A methionine on one of the target's helices lies at the middle of this site, with other greasy side chains nearby and charged residues around the rim. The target is a protein annotated as RNA signal recognition particle, possibly a single domain of it, and the binder is a 90-residue minibinder. All structures here are modelled, and the effect of each mutation is computed rather than measured.

Target sequence: MKKNKENYVDGFLLVVPKEKVEEYKKMAEGAKKLWLQHGALDYKECIGEDLNPKPPEGAPEIPLPRSFIEAAGAKPDETVWFSFIVFESRKHRDQVNAKVMVDMEKEMKDFKDKSMPLDIGRVFYGGFKVEVGG

Starting binder: MDEDEEELLEYLEKMLDILKRLVERLSRSSDEEERPALRFMFDFLFFFLEIFVDSLSSEDVSEEEREELEEIFEEAQEVYERYKRAVEEQ

In silico complex, binder last:
Amino acid sequence: MKKNKENYVDGFLLVVPKEKVEEYKKMAEGAKKLWLQHGALDYKECIGEDLNPKPPEGAPEIPLPRSFIEAAGAKPDETVWFSFIVFESRKHRDQVNAKVMVDMEKEMKDFKDKSMPLDIGRVFYGGFKVEVGG
Amino acid sequence: MDEDEEELLEYLEKMLDILKRLVERLSRSSDEEERPALRFMFDFLFFFLEIFVDSLSSEDVSEEEREELEEIFEEAQEVYERYKRAVEEQ
């Protein structure tokens, strides 16, 4: 019997230039297929929409949360993305990721047809153990 | 060794082979669109290879498996040095 739950998440914070959003979405659809077919439990690519909320005029002075725009270092012509992949466990995540990395070469069989919408040096990445879930 | 760890080790060797092929192709390419894609793919795979090697190095593995990991690590460093030269040279 399986007792596994959604217990591990890889998280990404990244920027995509506005003019490259459609190219990024196409790349992300391919990535979604790869991760899901190798056993990832969920895959989401989330474009930032309400990233600079402010209190109304006249509100009491309180500390404000810092923005994802600042965290990502996004410029006015860039979009911010919060993306994540859900796994059963750390081991499951490592196994799935290794399989995806090997199959990634097949997805890039013709590099001339693919634009590079990402700068890896600006990507935040890490694994997170789910401590409270549902 | 656990089957999951042996399987991951096998995939690390496959990833190393892919990295070698990417360096060879990068060394021969002058295409403005191909070169950045090859560098992106190399950086992406190399980053994960290093993470997986480090993860397995923290496990209780047999002496034979540890020697294999050390060989992968050393070979990856050699491939990385070739990669750096391919990026810097035209």

That methionine is Met101. The binder meets it with Met15 from its first helix and with Phe44 and Phe48 from its second. Farther out, the binder's Glu7 and Arg21 form salt bridges with the target's Lys99 and Glu105. Each variant adds mutations to the best design so far and is compared with it, and mutations are kept only when the variant takes its place.

A37Q+M41F leaves the prediction about level. Binder position 37, in the second helix, gives up the target's Phe111 to touch Met116 and hydrogen bond to the backbone of Ser115. Phe41 covers the same target residues as the methionine did, Met104 and Met108. A salt bridge from the binder's Asp31 to Lys112 also disappears, so gains and losses may cancel.

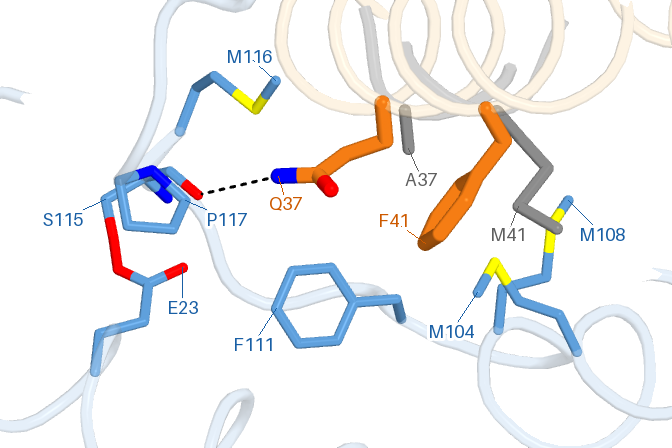
A37Q+M41F near Met104, Met108, Phe111, Ser115 and Met116, with old side chains in gray, new ones in orange and target residues in blue. Dashes in these pictures mark polar contacts in a single prediction; the text counts only contacts that most of the models share.

E7R+A37L scores about the same as the starting design. Arg7 replaces a salt bridge to the target's Lys99 with a close approach of like charges, while Leu37 keeps Phe111 and adds Met116. Either the extra packing offsets the repulsion or neither position matters much.

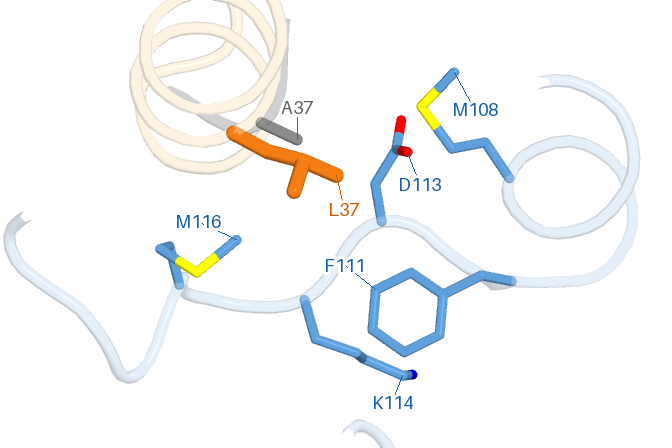
A37L beside the target's Met108, Phe111 and Met116.

For L45Y+S55V, the calculation shows no real preference. Both second-helix positions previously only grazed the target. Tyr45 now lies against Met101 and hydrogen bonds to the target backbone there and at Glu105, and Val55 meets Asp94. However, the binder's Ile18 loses Val102 and its Met41 loses Met104, suggesting that packing is only redistributed.

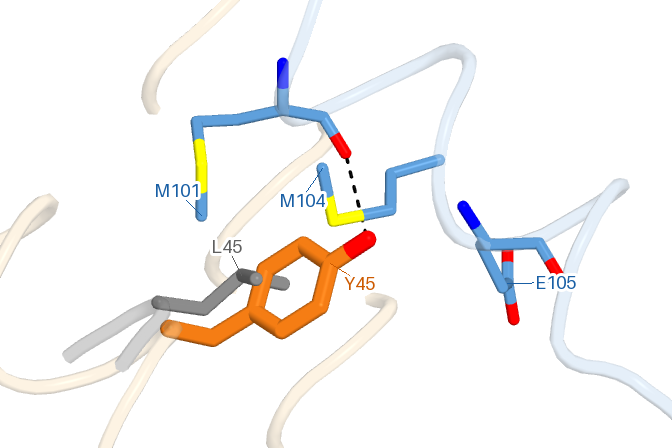
L45Y with the target's Met101, Met104 and Glu105.

D2N+E7D is predicted to be tolerated, without gain. The neutral Asn2 and shorter Asp7 abandon salt bridges to the target's Lys91 and Lys99. These pairs near the binder's N-terminus seem dispensable, perhaps because water competes well for charges at the rim.

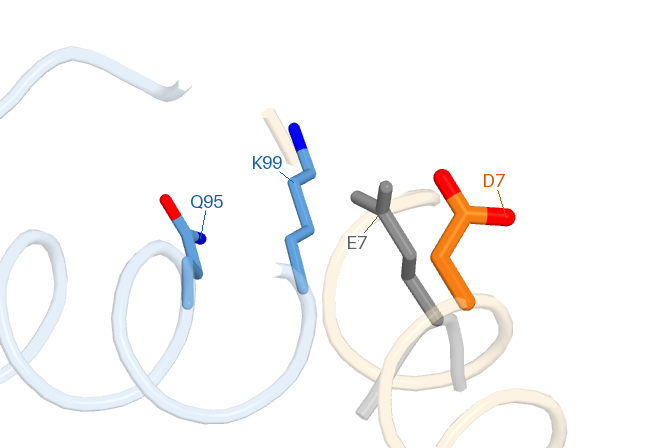
E7D near the target's Gln95 and Lys99.

M41F+F47M is favored by the calculation and becomes the best design so far. Both second-helix positions keep their target partners, Met104 and Met108 for Phe41 and Tyr125 for Met47. The new contacts arise nearby, where the binder's Asp43, Phe44 and Leu45 reach Ile120, Trp35 and Met101, respectively. Exchanging rigid and flexible side chains may let the helix settle better, though neither mutation can be credited alone.

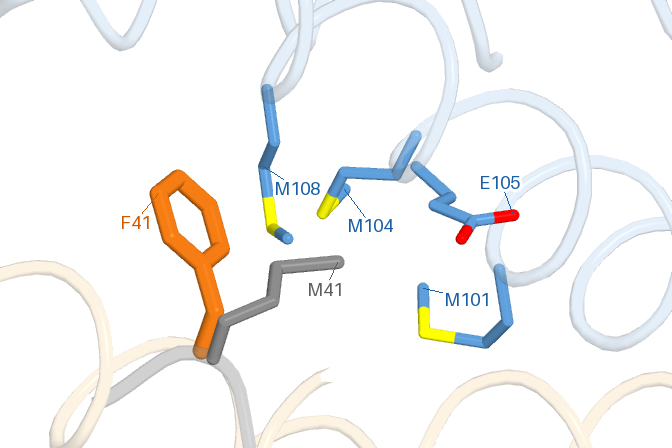
M41F among the target's Met101, Met104, Glu105 and Met108.

D4E+A37F makes little difference to the prediction. Phe37 spreads over the target's Met108 and the loop from Lys114 to Met116. Meanwhile, Glu4 drops a salt bridge to Lys91 and a hydrogen bond to Gln95, and the binder's Phe44 loses Trp35 and Met104. More contact at the edge may come at the center's expense.

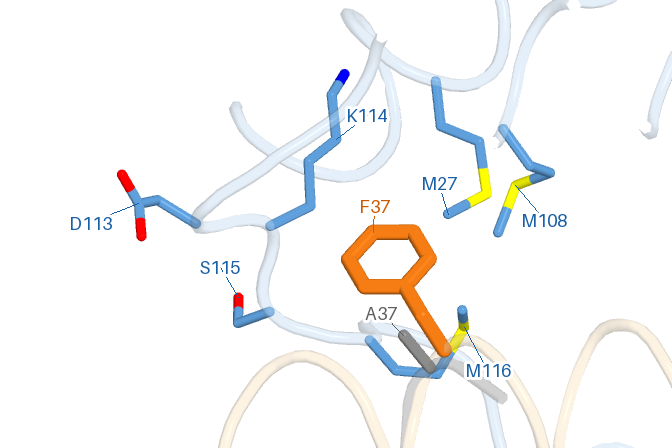
A37F beside the target's Met108 and its loop from Asp113 to Met116.

L45H+F48S is predicted to bind more weakly. His45 gains a hydrogen bond to the backbone of the target's Met101 and a contact with Met104. Ser48, however, keeps only Met101, whereas the phenylalanine also reached Asn97 and Tyr125. Replacing a large ring with a small polar group probably leaves a gap in the interface.

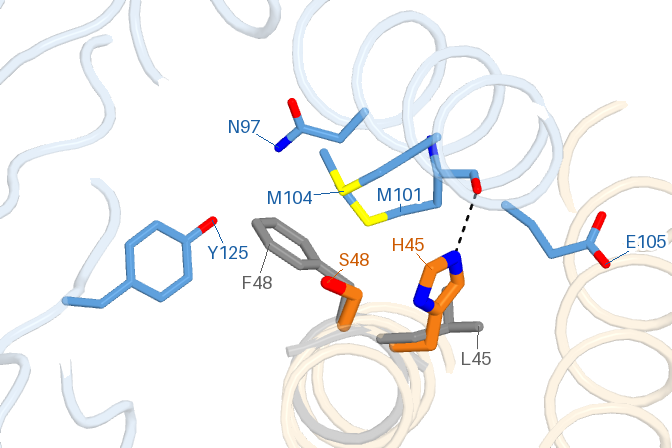
L45H+F48S with the target's Asn97, Met101, Met104 and Tyr125.

The predicted effect of E33D+L45H is positive, and both mutations are carried forward. Asp33, in a binder loop, hardly engages the target, much like the glutamate before it. His45 again hydrogen bonds to the Met101 backbone and extends its packing to Met104 and Met108. Its ring offers both a flat face and a polar nitrogen, a plausible source of the gain. This also points to F48S as the likely liability in the previous variant.

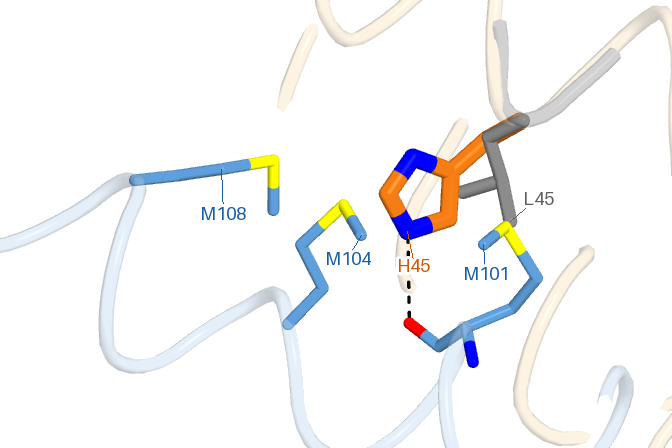
L45H against the target's Met101, Met104 and Met108.

E7Q+L22A scores neither above nor below the best design so far by any clear margin. In the first helix, Gln7 loses the salt bridge to the target's Lys99, and Ala22 no longer reaches Met108. Other contacts shift modestly, and once again the acid at binder position 7 appears optional.

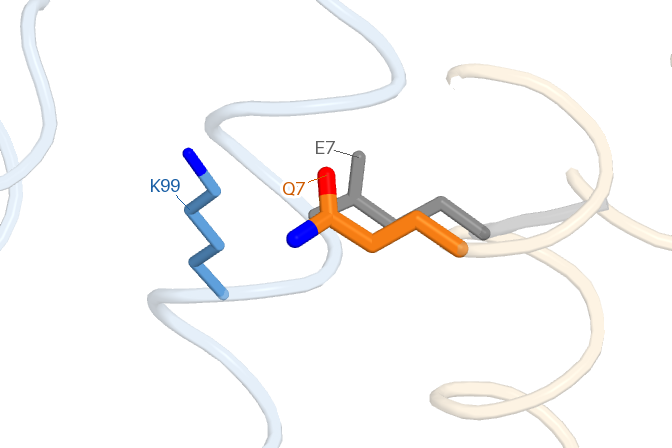
E7Q next to the target's Lys99.

F44R+F52W is predicted to be severely damaging. Arg44 finds a salt bridge with the target's Glu107 but loses Trp35 and Met101, bringing a charge into a greasy patch. Trp52 adds Met101 to its contacts with Asn97 and Ala98, while the binder's Phe41 and Phe48 each lose a partner. The cost of taking arginine out of water is the likelier cause, although crowding by tryptophan may contribute.

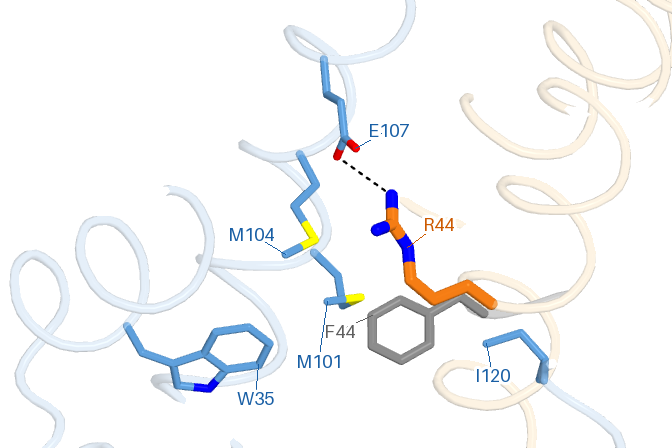
F44R with the target's Trp35, Met101, Met104, Glu107 and Ile120.

I18Y, on its own, is strongly disfavored by the calculation. Ile18 in the first helix rests on the target's Val102 and Glu105, but tyrosine retains only Glu105, and the binder's Leu22 comes away from Met108. The long ring probably cannot fit the space that suits a compact, branched side chain.

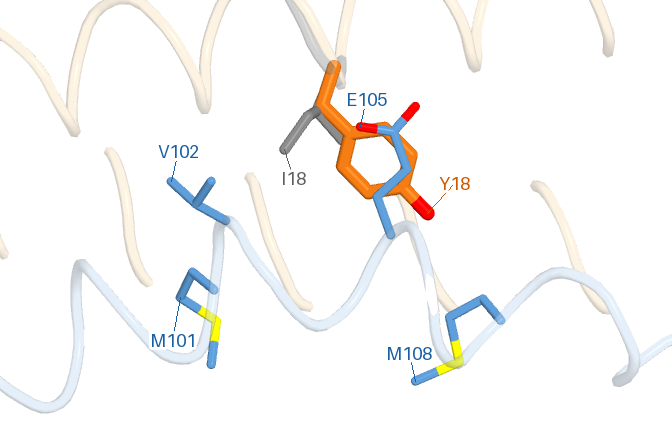
I18Y near the target's Met101, Val102, Glu105 and Met108.

F52L+E59Y scores above the best design so far and replaces it. Leu52 keeps the target's Ala98 and trades Asn97 for Asp94. In the loop after the second helix, Glu59 had no lasting contact, whereas Tyr59 leans on Lys91 and hydrogen bonds to Asp94. The binder's Leu8 and Ser58 also join in, the latter bonding to Arg90. Together, the mutations seem to bring this polar end of the site into closer contact.

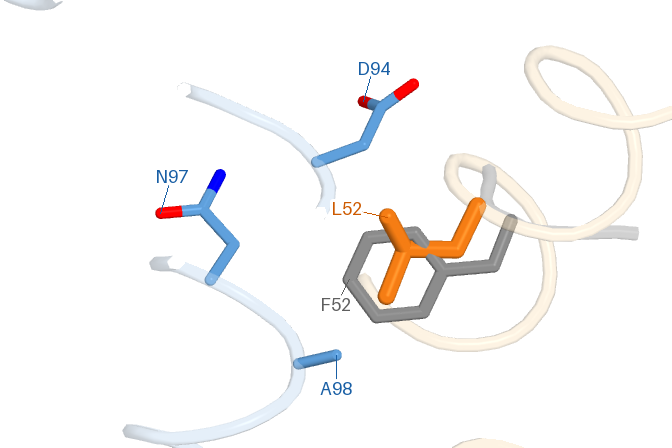
F52L beside the target's Asp94, Asn97 and Ala98.

F41M+F48Y has essentially no predicted effect. Restoring methionine at binder position 41 exchanges the target's Phe111 for Met104 while keeping Met108. Tyr48 preserves the phenylalanine's contacts with Asn97, Met101 and Tyr125, consistent with the ring being what matters there.

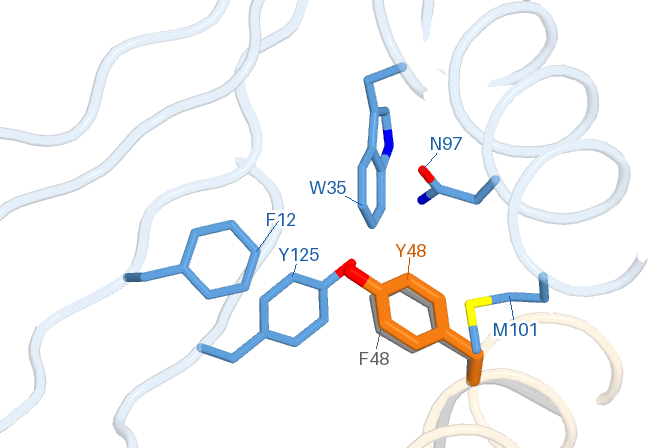
F48Y among the target's Phe12, Trp35, Asn97, Met101 and Tyr125.

The predicted effect of M15Q+R21I is negative. Gln15 still touches the target's Met101 but loses Ala98, as does the binder's Leu52. Ile21 cannot replace the arginine's salt bridge to Glu105 and makes no stable contact. The first helix thus gives up both nonpolar packing and a charge pair, and either could explain the decline.

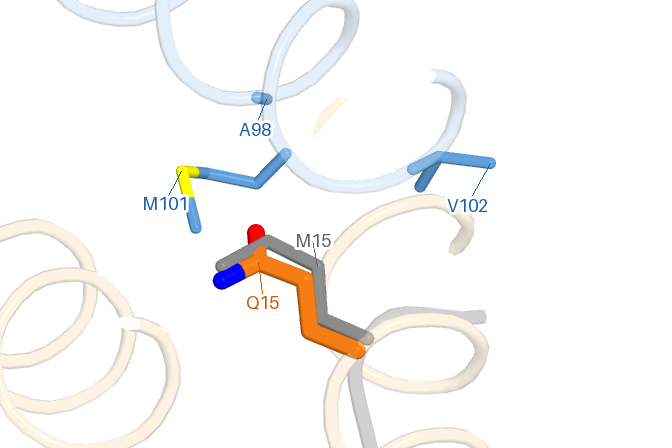
M15Q with the target's Ala98, Met101 and Val102.

I51N is predicted to bind more tightly and is kept. Like the isoleucine, Asn51 in the second helix lies against the target's Tyr125, but its amide also hydrogen bonds to Arg93. A small polar group seems well suited to this boundary between aromatic and charged surfaces. Far away, the binder's Asp31 and Asp33 gain contacts with Lys112 and Asp113, so the benefit may not be purely local.

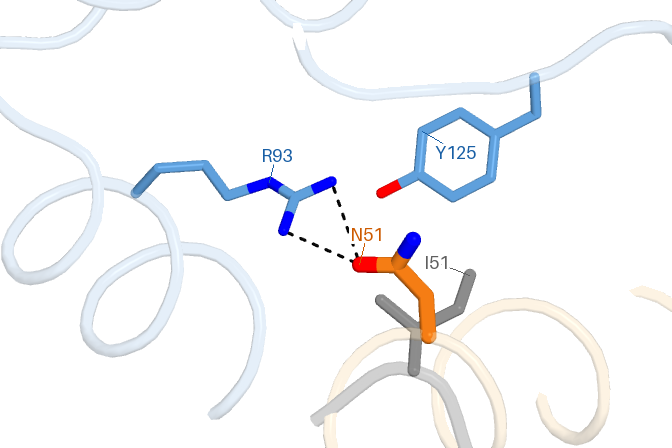
I51N with the target's Arg93 and Tyr125.

D33L+F44L is predicted to be tolerated but no better, so it is not kept. Leu33 loses the backbone hydrogen bond to the target's Asp113 and only brushes that loop. Leu44 gives up Trp35 yet holds Met101, Met104 and Ile120. Together with the arginine variant, this suggests that position 44 needs a hydrophobic side chain, though not necessarily an aromatic one.

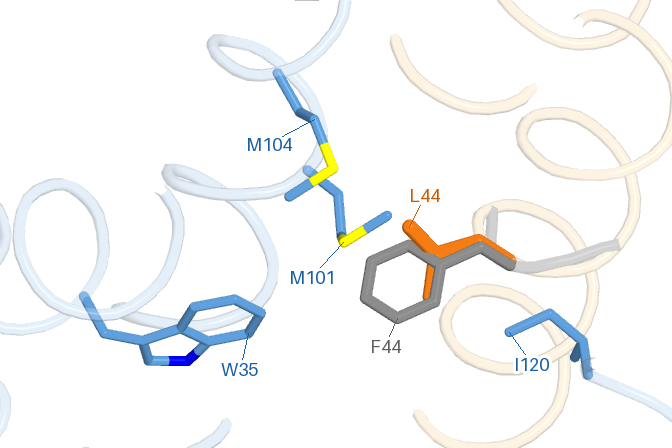
F44L among the target's Trp35, Met101, Met104 and Ile120.

The best design overall carries E33D+M41F+L45H+F47M+I51N+F52L+E59Y. It scores far above the starting design, and its interface is modelled with confidence.

Final binder: MDEDEEELLEYLEKMLDILKRLVERLSRSSDEDERPALRFFFDFHFMFLENLVDSLSSYDVSEEEREELEEIFEEAQEVYERYKRAVEEQ

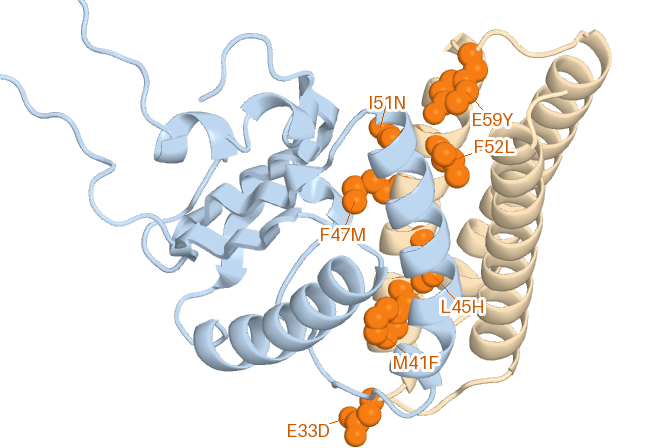
The final complex, with the target in pale blue, the binder in pale orange and side chains that differ from the start as orange spheres.

Against this target, the predictions favor a hydrophobic second helix laid across Met101, Met104, Met108, Ile120 and Tyr125. In the binder, that means an aromatic ring at 48, phenylalanine or leucine at 44, and sizeable nonpolar residues at 40, 41 and 47. Histidine at 45 combines packing with a hydrogen bond to the target backbone. On the first helix, the predictions favor keeping Ile18 against the target's Val102, along with Met15 and Arg21.

Toward the target's Arg90, Arg93 and Asp94, the favored designs offer hydrogen-bonding side chains, notably Asn51 and Tyr59, with Leu52 alongside. The binder's N-terminal salt bridges appear expendable, and variants with larger residues at 37 bring no net gain. The calculations argue against a bulky ring at 18 and, less directly, against a charge at 44 or a small polar residue at 48.